# A nanobody against the strands and loops of YbeY

A phenylalanine on a strand of the endoribonuclease YbeY offers its ring to a binder, with acidic side chains and a proline-rich loop nearby. A nanobody is fitted to this site in successive trials, each judged against the working design, the best so far. Nothing here is measured: the structures are predictions, and every statement about binding is inferred from them.

Target sequence: MIDLIARKRPPAGLRPALRASLSAAMQHFGGEEREVTVVLVGDPEIRALKLEHWGEDAATDVLSFPTWEPGDPFMPPHLGDIIISLDTAQRQAESRGHSLTREVALLASHGLTHLVGHDHPHAEGLGFEEGATGEDWQVFHDAWAAAQTGLPAGA

Starting nanobody, numbered sequentially along the chain: QVQLQESGGGLVQPGGSLRLSCAASGSIRRIILMGWYRQDPGKGRELVALIYGGRNTNYAGSVKGRFTISRDNAKNTVYLEMSSLKPEDTAVYYCNAFIITRDREVDQFWGQGTQVTVSS

The two are predicted to dock like this:
Amino acid sequence: MIDLIARKRPPAGLRPALRASLSAAMQHFGGEEREVTVVLVGDPEIRALKLEHWGEDAATDVLSFPTWEPGDPFMPPHLGDIIISLDTAQRQAESRGHSLTREVALLASHGLTHLVGHDHPHAEGLGFEEGATGEDWQVFHDAWAAAQTGLPAGA
Amino acid sequence: QVQLQESGGGLVQPGGSLRLSCAASGSIRRIILMGWYRQDPGKGRELVALIYGGRNTNYAGSVKGRFTISRDNAKNTVYLEMSSLKPEDTAVYYCNAFIITRDREVDQFWGQGTQVTVSS
Repeated sequence: MIDLIARKRPPAGLRPALRASLSAAMQHFGGEEREVTVVLVGDPEIRALKLEHWGEDAATDVLSFPTWEPGDPFMPPHLGDIIISLDTAQRQAESRGHSLTREVALLASHGLTHLVGHDHPHAEGLGFEEGATGEDWQVFHDAWAAAQTGLPAGA
Repeated sequence: QVQLQESGGGLVQPGGSLRLSCAASGSIRRIILMGWYRQDPGKGRELVALIYGGRNTNYAGSVKGRFTISRDNAKNTVYLEMSSLKPEDTAVYYCNAFIITRDREVDQFWGQGTQVTVSS
């Protein structure tokens, strides 16, 4: 179940494509009965959420707020919130030469992987541009591969 | 409309304790996170503590070990238990929340602030 909220208006077709793509990623993790909230915002909103006073060098394109903690025995009914900046996603999509829809799906799959309890060493570009490798990153790449199966042709 | 209302500030001696409360009310669909910021006169607001998800917390280094943030989801209320208070903790404390409204709009909301004064 994908609860999709847009503070910033996405282009036509993005919402259904994202729902299908993220549902495929949720099935990959065995979480098809769970709920996730995805919030589409701009740079001002996500910067406020990044809590710049903490000084963390975290990606500003996507933030995840999980509802469960390491060691909890069961996946909760609502996995948490994924916040994506459409402004940053647009710039990254242009830099990578693919659609905004595809970039948002990539960021959402990355956020979902965090919500289900995975983490990775710090790296730029979600690991696709900076040579991020290893077992910690593989689970993120596998989630994205699953998410791609849900995207419409040409996305 | 969403409103945040702080309470619990006041005057306390060094080494003392206070408990701040902040209740969120109005057209709330989901609270993504809540927290506390503080501000000295003439300076910007600085983060003190955040709470999100179930029990995930973050603290500024200057208050870690002395302050505890907690949340009562049934009351949409966040608390800041402050102990071992120092004169440097003197500030206006603001409640902050990132909220999805029932109209499915998402925004950041602030309370009006509560004064904490730690005087020798």

At the start, the nanobody's CDR1 and CDR2 loops meet at that phenylalanine, F65, while CDR3 lies along the target's N-terminal strand. Edited residues always belong to the nanobody, and the residues they touch belong to YbeY.

## The helix edge and the central ring

The first trial changes Q to L at position 108, a CDR3 residue that only grazes the target's A48. The edit is predicted to be helpful and is kept. L108 rests against E52, where a nonpolar side chain may suit the methylene groups of the glutamate.

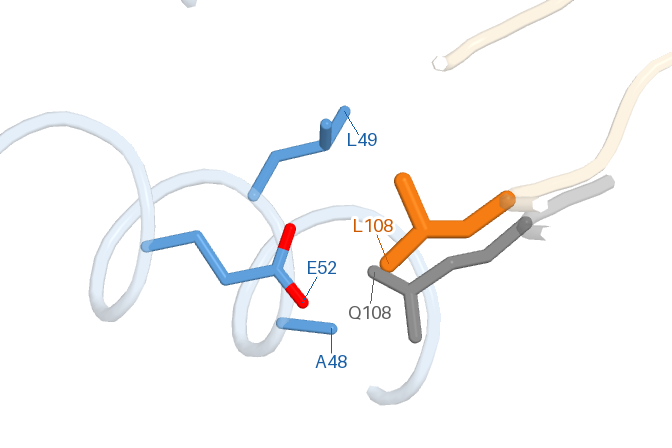
Q to L at position 108 near A48, L49 and E52, with the old side chain gray, the new one orange and the target blue. In every panel, a dashed line is a polar contact in that particular model; the discussion ignores those that don't recur across predictions.

Next come Y to R at position 52, R to Y at 104 and D to W at 107. Y52 lies on F65 and P66, R104 pairs with D3 and touches L4 and I5, and D107 pairs with R7. The variant underperforms badly in silico, and the model cannot place it reliably. Two salt bridges and an aromatic contact are given up together, so no single edit can be blamed.

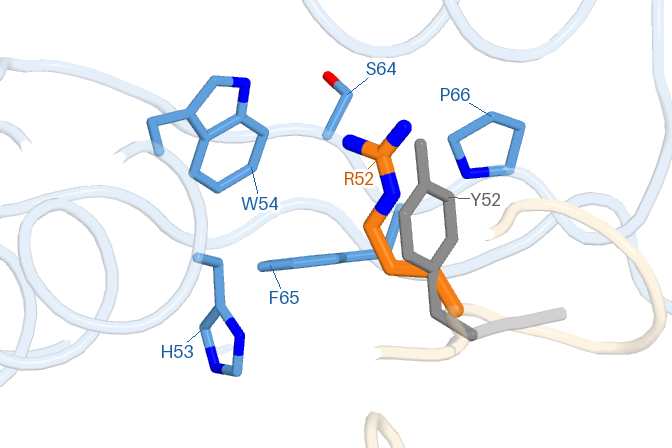
Y to R at position 52, beside the target's W54, F65 and P66.

## The proline-rich loop and the N-terminal strand

One trial combines N to H at position 56 with V to A at 106. N56 hydrogen-bonds to the backbone of P66 and W68, while V106 touches R7 and V39 and bonds to R7 through its own backbone. By the model this design is more likely to bind, and both edits carry forward. H56 retains the P66 bond and lays its ring against P66 and E69, and A106 retains the backbone bond. Either edit could supply the gain, which comes despite lost contacts with E52 and H53.

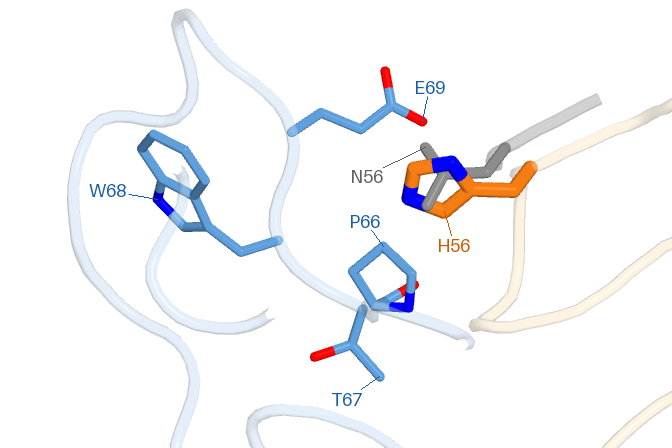
N to H at position 56, along the target loop from P66 to E69.

R to N at position 55 is tried with I to P at 100. R55 forms salt bridges with E69 and D72, and I100 leans on I5. The pair is predicted to be very harmful, and no dependable complex emerges. The lost charge could be responsible, as could a proline constraining the CDR3 backbone.

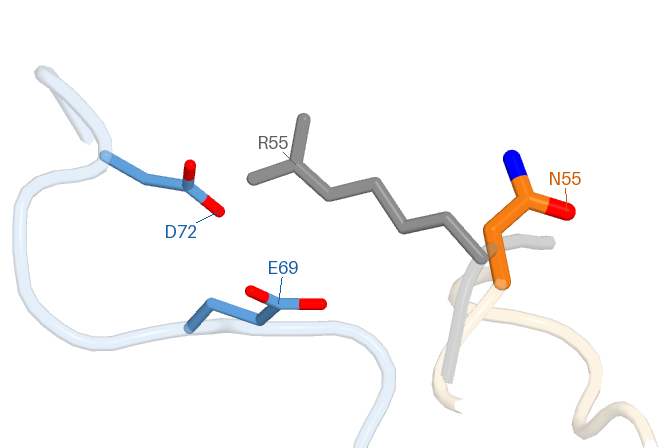
R to N at position 55, laid onto the earlier design's pose near E69 and D72.

In CDR1, R to I at position 30 replaces a hydrogen bond to H78 and a salt bridge with D81. The design is far less likely to bind, by the model. I30 turns to I5, the pose shifts, and the nanobody's R104 loses its bonds to D3 and L4. The arginine probably fixes the orientation of the whole binder.

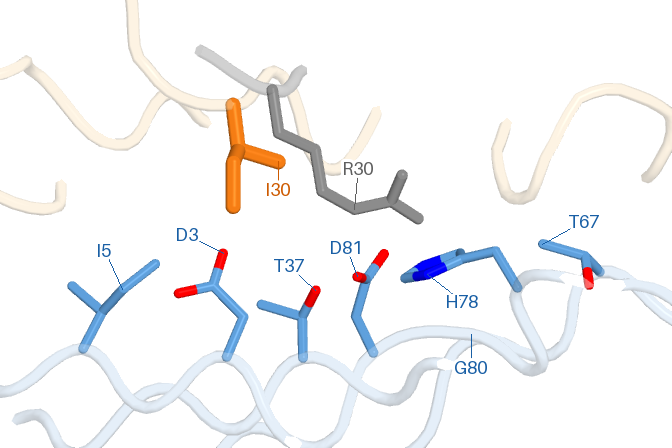
R to I at position 30, with the target's I5, H78 and D81.

A to E at position 106 alters a residue whose only contact is its backbone bond to R7. This variant underperforms by a wide margin in silico and has no trustworthy pose. Although R7 is positive, a long charged side chain may fit poorly beside the nonpolar I5 and V39.

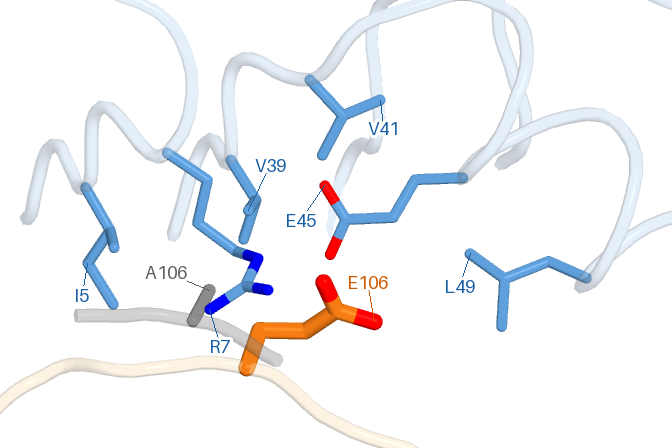
A to E at position 106, among the target's I5, R7 and V39.

## The aromatic surface

A CDR2 trial makes Y to W at position 52, R to K at 55 and N to I at 58. The old residues touch F65, the acidic pair E69 and D72, and W54, respectively. The set is predicted to be harmful. W52 reaches W54, F65 and P66, and I58 adds L51, but K55 touches E69 without either salt bridge. The added packing may not repay that loss.

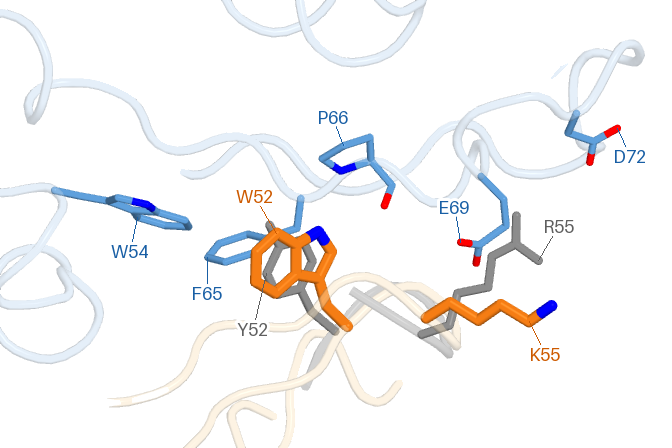
Y to W at position 52 and R to K at 55, with the target's W54, F65, E69 and D72.

Another trial brings L to F at position 33, G to Q at 54 and N to H at 58. L33 sits on F65, G54 has no lasting partner, and N58 lies against the target's W54. The variant outperforms the working design in silico and replaces it. F33 spans L49 and F65, Q54 bonds to E69 through its backbone, and H58 stays on W54. The nanobody's L47 also gains H53, and its H56 gains P70. Fuller coverage of the nonpolar patch is a plausible cause, though the three edits share the credit.

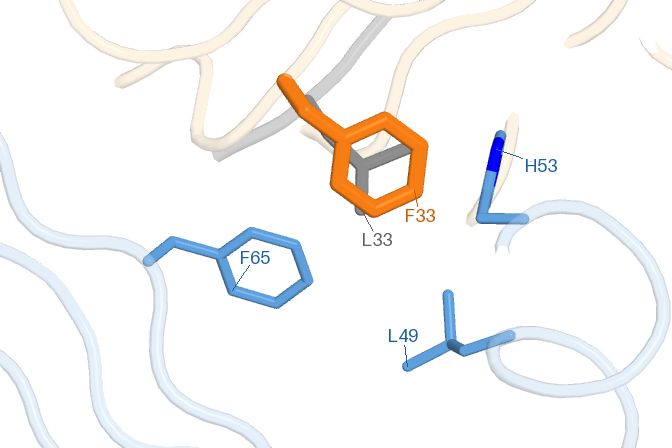
L to F at position 33, facing the target's L49, H53 and F65.

## Both sides of the N-terminal strand

R to N at position 29 exchanges the CDR1 residue that forms a salt bridge with D3. By the model, binding becomes less likely. N29 finds no stable partner, and the nanobody's R104 loses its bond to the L4 backbone. Length and positive charge both seem useful here.

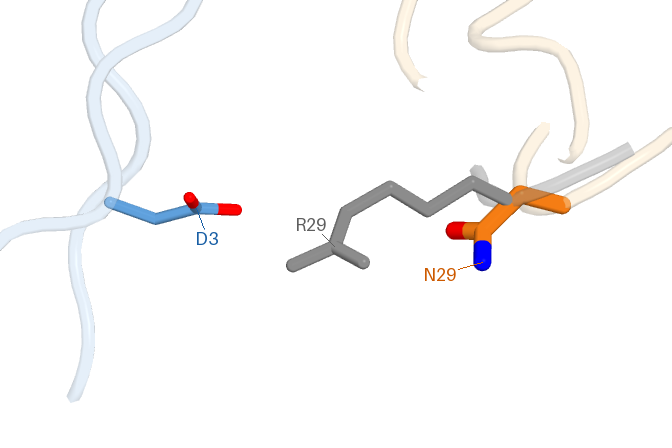
R to N at position 29, near the target's D3.

With A to L at position 106, the residue bonded to R7 through its backbone becomes larger. The edit is predicted to be strongly harmful. L106 keeps that bond and presses against R7, but the nanobody loses the D107 salt bridge to R7 and the R104 bond to L4. The extra bulk appears to displace its CDR3 neighbours.

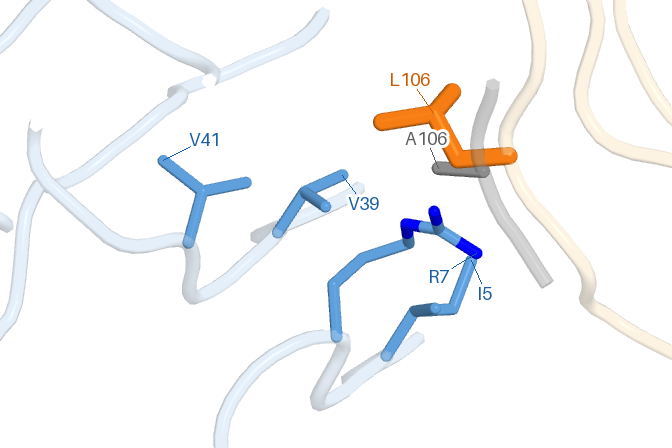
A to L at position 106, beside the target's I5, R7 and V39.

N to G at position 96, which has no persistent target contact, accompanies A to T at 106, the backbone partner of R7. Together they underperform in silico. G96 remains out of contact, T106 keeps the bond and adds I5 and V39, and the nanobody's L47 loses H53. The result fits a preference for a small residue at 106, although the glycine may also loosen the base of CDR3.

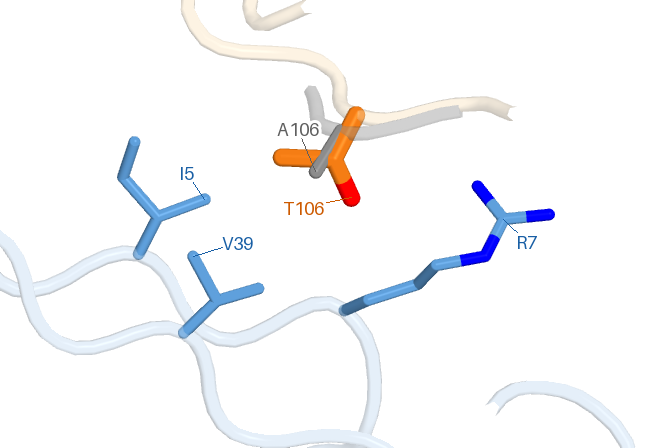
A to T at position 106, with the target's I5, R7 and V39.

## The rim and centre of the aromatic surface

L to M at position 50, G to S at 53 and N to F at 96 change residues with little contact; only G53 brushes P66, T67 and E69. The model rates this design much less likely to bind. M50 reaches L51 and W54, and F96 finds no partner. S53 hydrogen-bonds to E69, but the nanobody's Q54 and R55 lose their backbone bonds to it. A side chain at 53 may disturb the CDR2 turn.

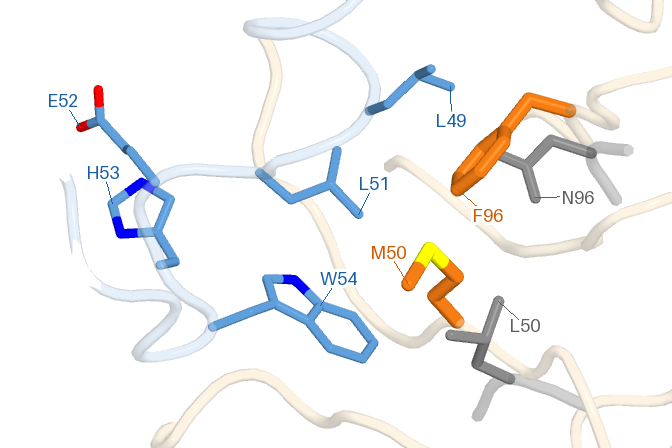
L to M at position 50 and N to F at 96, near the target's L51, H53 and W54.

F to R at position 33 replaces the ring that spans L49 and F65. In silico it underperforms severely, leaving the complex without a credible pose. Burying a charge against these nonpolar residues is probably costly.

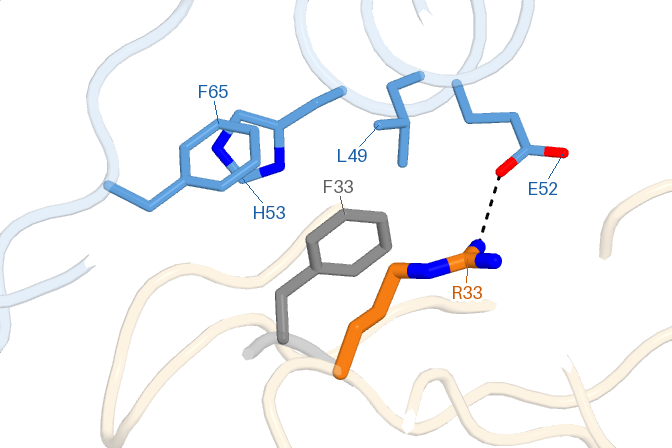
F to R at position 33, facing the target's L49 and F65.

F to T at position 33 is then paired with Y to S at 52, exchanging rings that between them cover L49, F65 and P66. The change is predicted to be highly harmful. Both new residues touch only F65, and the nanobody's H56 and H58 lose P70 and W54. Small polar side chains apparently leave this surface underfilled.

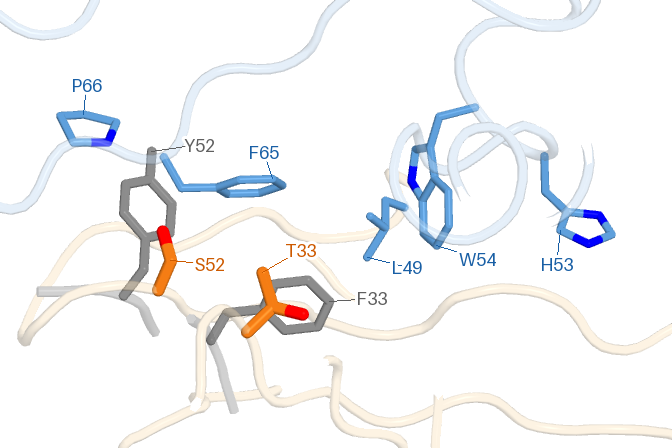
F to T at position 33 and Y to S at 52, around the target's L49, F65 and P66.

## The acidic flanks and the helix edge

G to E at position 53 comes with R to L at 55. G53 skims the proline-rich loop, and R55 now bonds to E69 and the P70 backbone. Binding is far less likely by the model, which settles on no reliable arrangement. Adding an acid and removing a base beside E69 probably works against the loop's negative charge.

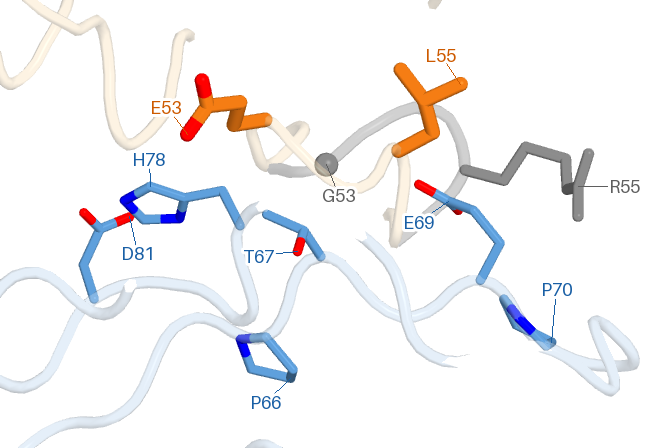
G to E at position 53 and R to L at 55, laid onto the earlier design's pose near P66, E69 and P70.

R to F at position 29 and Q to G at 54 alter the partners of D3 and E69, respectively. The variant underperforms heavily in silico. F29 has no consistent contact, G54 only grazes E69, and the nanobody's R104 again loses its bond to L4. The missing D3 salt bridge likely contributes, as it seemed to with N29.

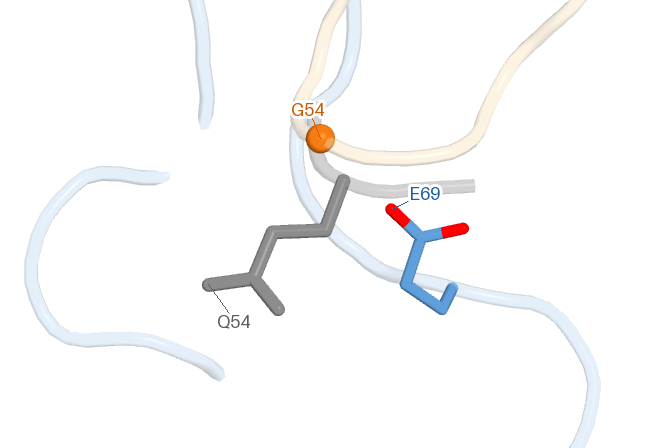
Q to G at position 54, beside the target's E69.

R to Q at position 55, I to W at 100 and R to M at 104 are tried together. R55 holds E69 and P70, I100 touches I5, and R104 engages D3, L4 and I5 while sitting near the like-charged R19. The combination is predicted to be very harmful, with no convincing pose. Any relief of repulsion from R19 is presumably outweighed by lost bonds or the bulk of the tryptophan.

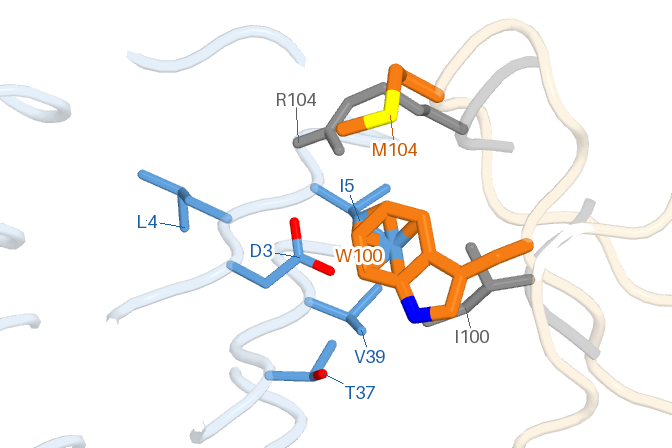
I to W at position 100 and R to M at 104, along the target's D3, L4 and I5.

L to G at position 108 changes a residue that now barely reaches L49. The model finds the result less likely to bind. G108 makes no lasting contact, while the nanobody's A106 gains V39. The contacts do not explain the decline, though glycine may make CDR3 too flexible.

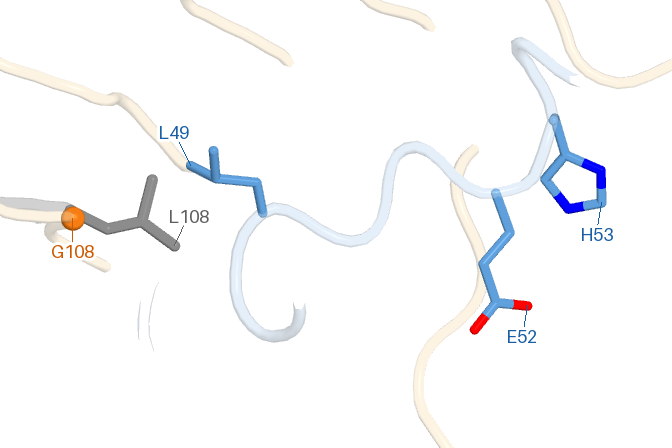
L to G at position 108, near the target's L49, E52 and H53.

## What YbeY asks of a binder

The best design carries F33, Q54, H56, H58, A106 and L108. It far outperforms the starting nanobody in silico, and its interface is predicted with confidence.

Final nanobody: QVQLQESGGGLVQPGGSLRLSCAASGSIRRIIFMGWYRQDPGKGRELVALIYGQRHTHYAGSVKGRFTISRDNAKNTVYLEMSSLKPEDTAVYYCNAFIITRDREADLFWGQGTQVTVSS

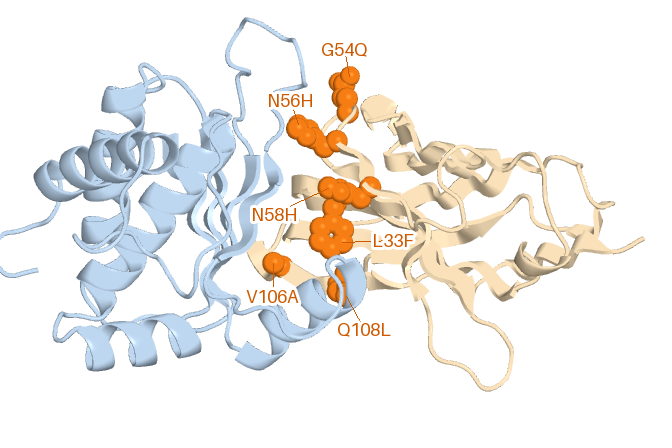
The final complex, with the target pale blue, the binder pale orange and side chains that differ from the start as orange spheres.

The predictions favor a nonpolar centre, with the binder's F33 and Y52 covering F65 and extending to L49 and P66, supported by I32 and F98. Histidines at 56 and 58 suit the proline-rich loop and W54, though neither was tested alone.

Around that centre, they favor arginines facing the target's acids: R30 at D81 and R29 at D3. R104 at D3 and R55 at E69 also appear valuable, on evidence from combined edits only. In CDR3, the preferred arrangement has I100 on the target's I5, a small alanine at 106 beside the D107 salt bridge to R7, and leucine at 108.

The model disfavors charge at 33, shrinking both central rings, replacing these arginines, and bulk or an acid at 106. Glycine appears safest at 53. Several variants gain contacts and still fare worse, so extra packing is best avoided where it costs the existing salt bridges and backbone bonds.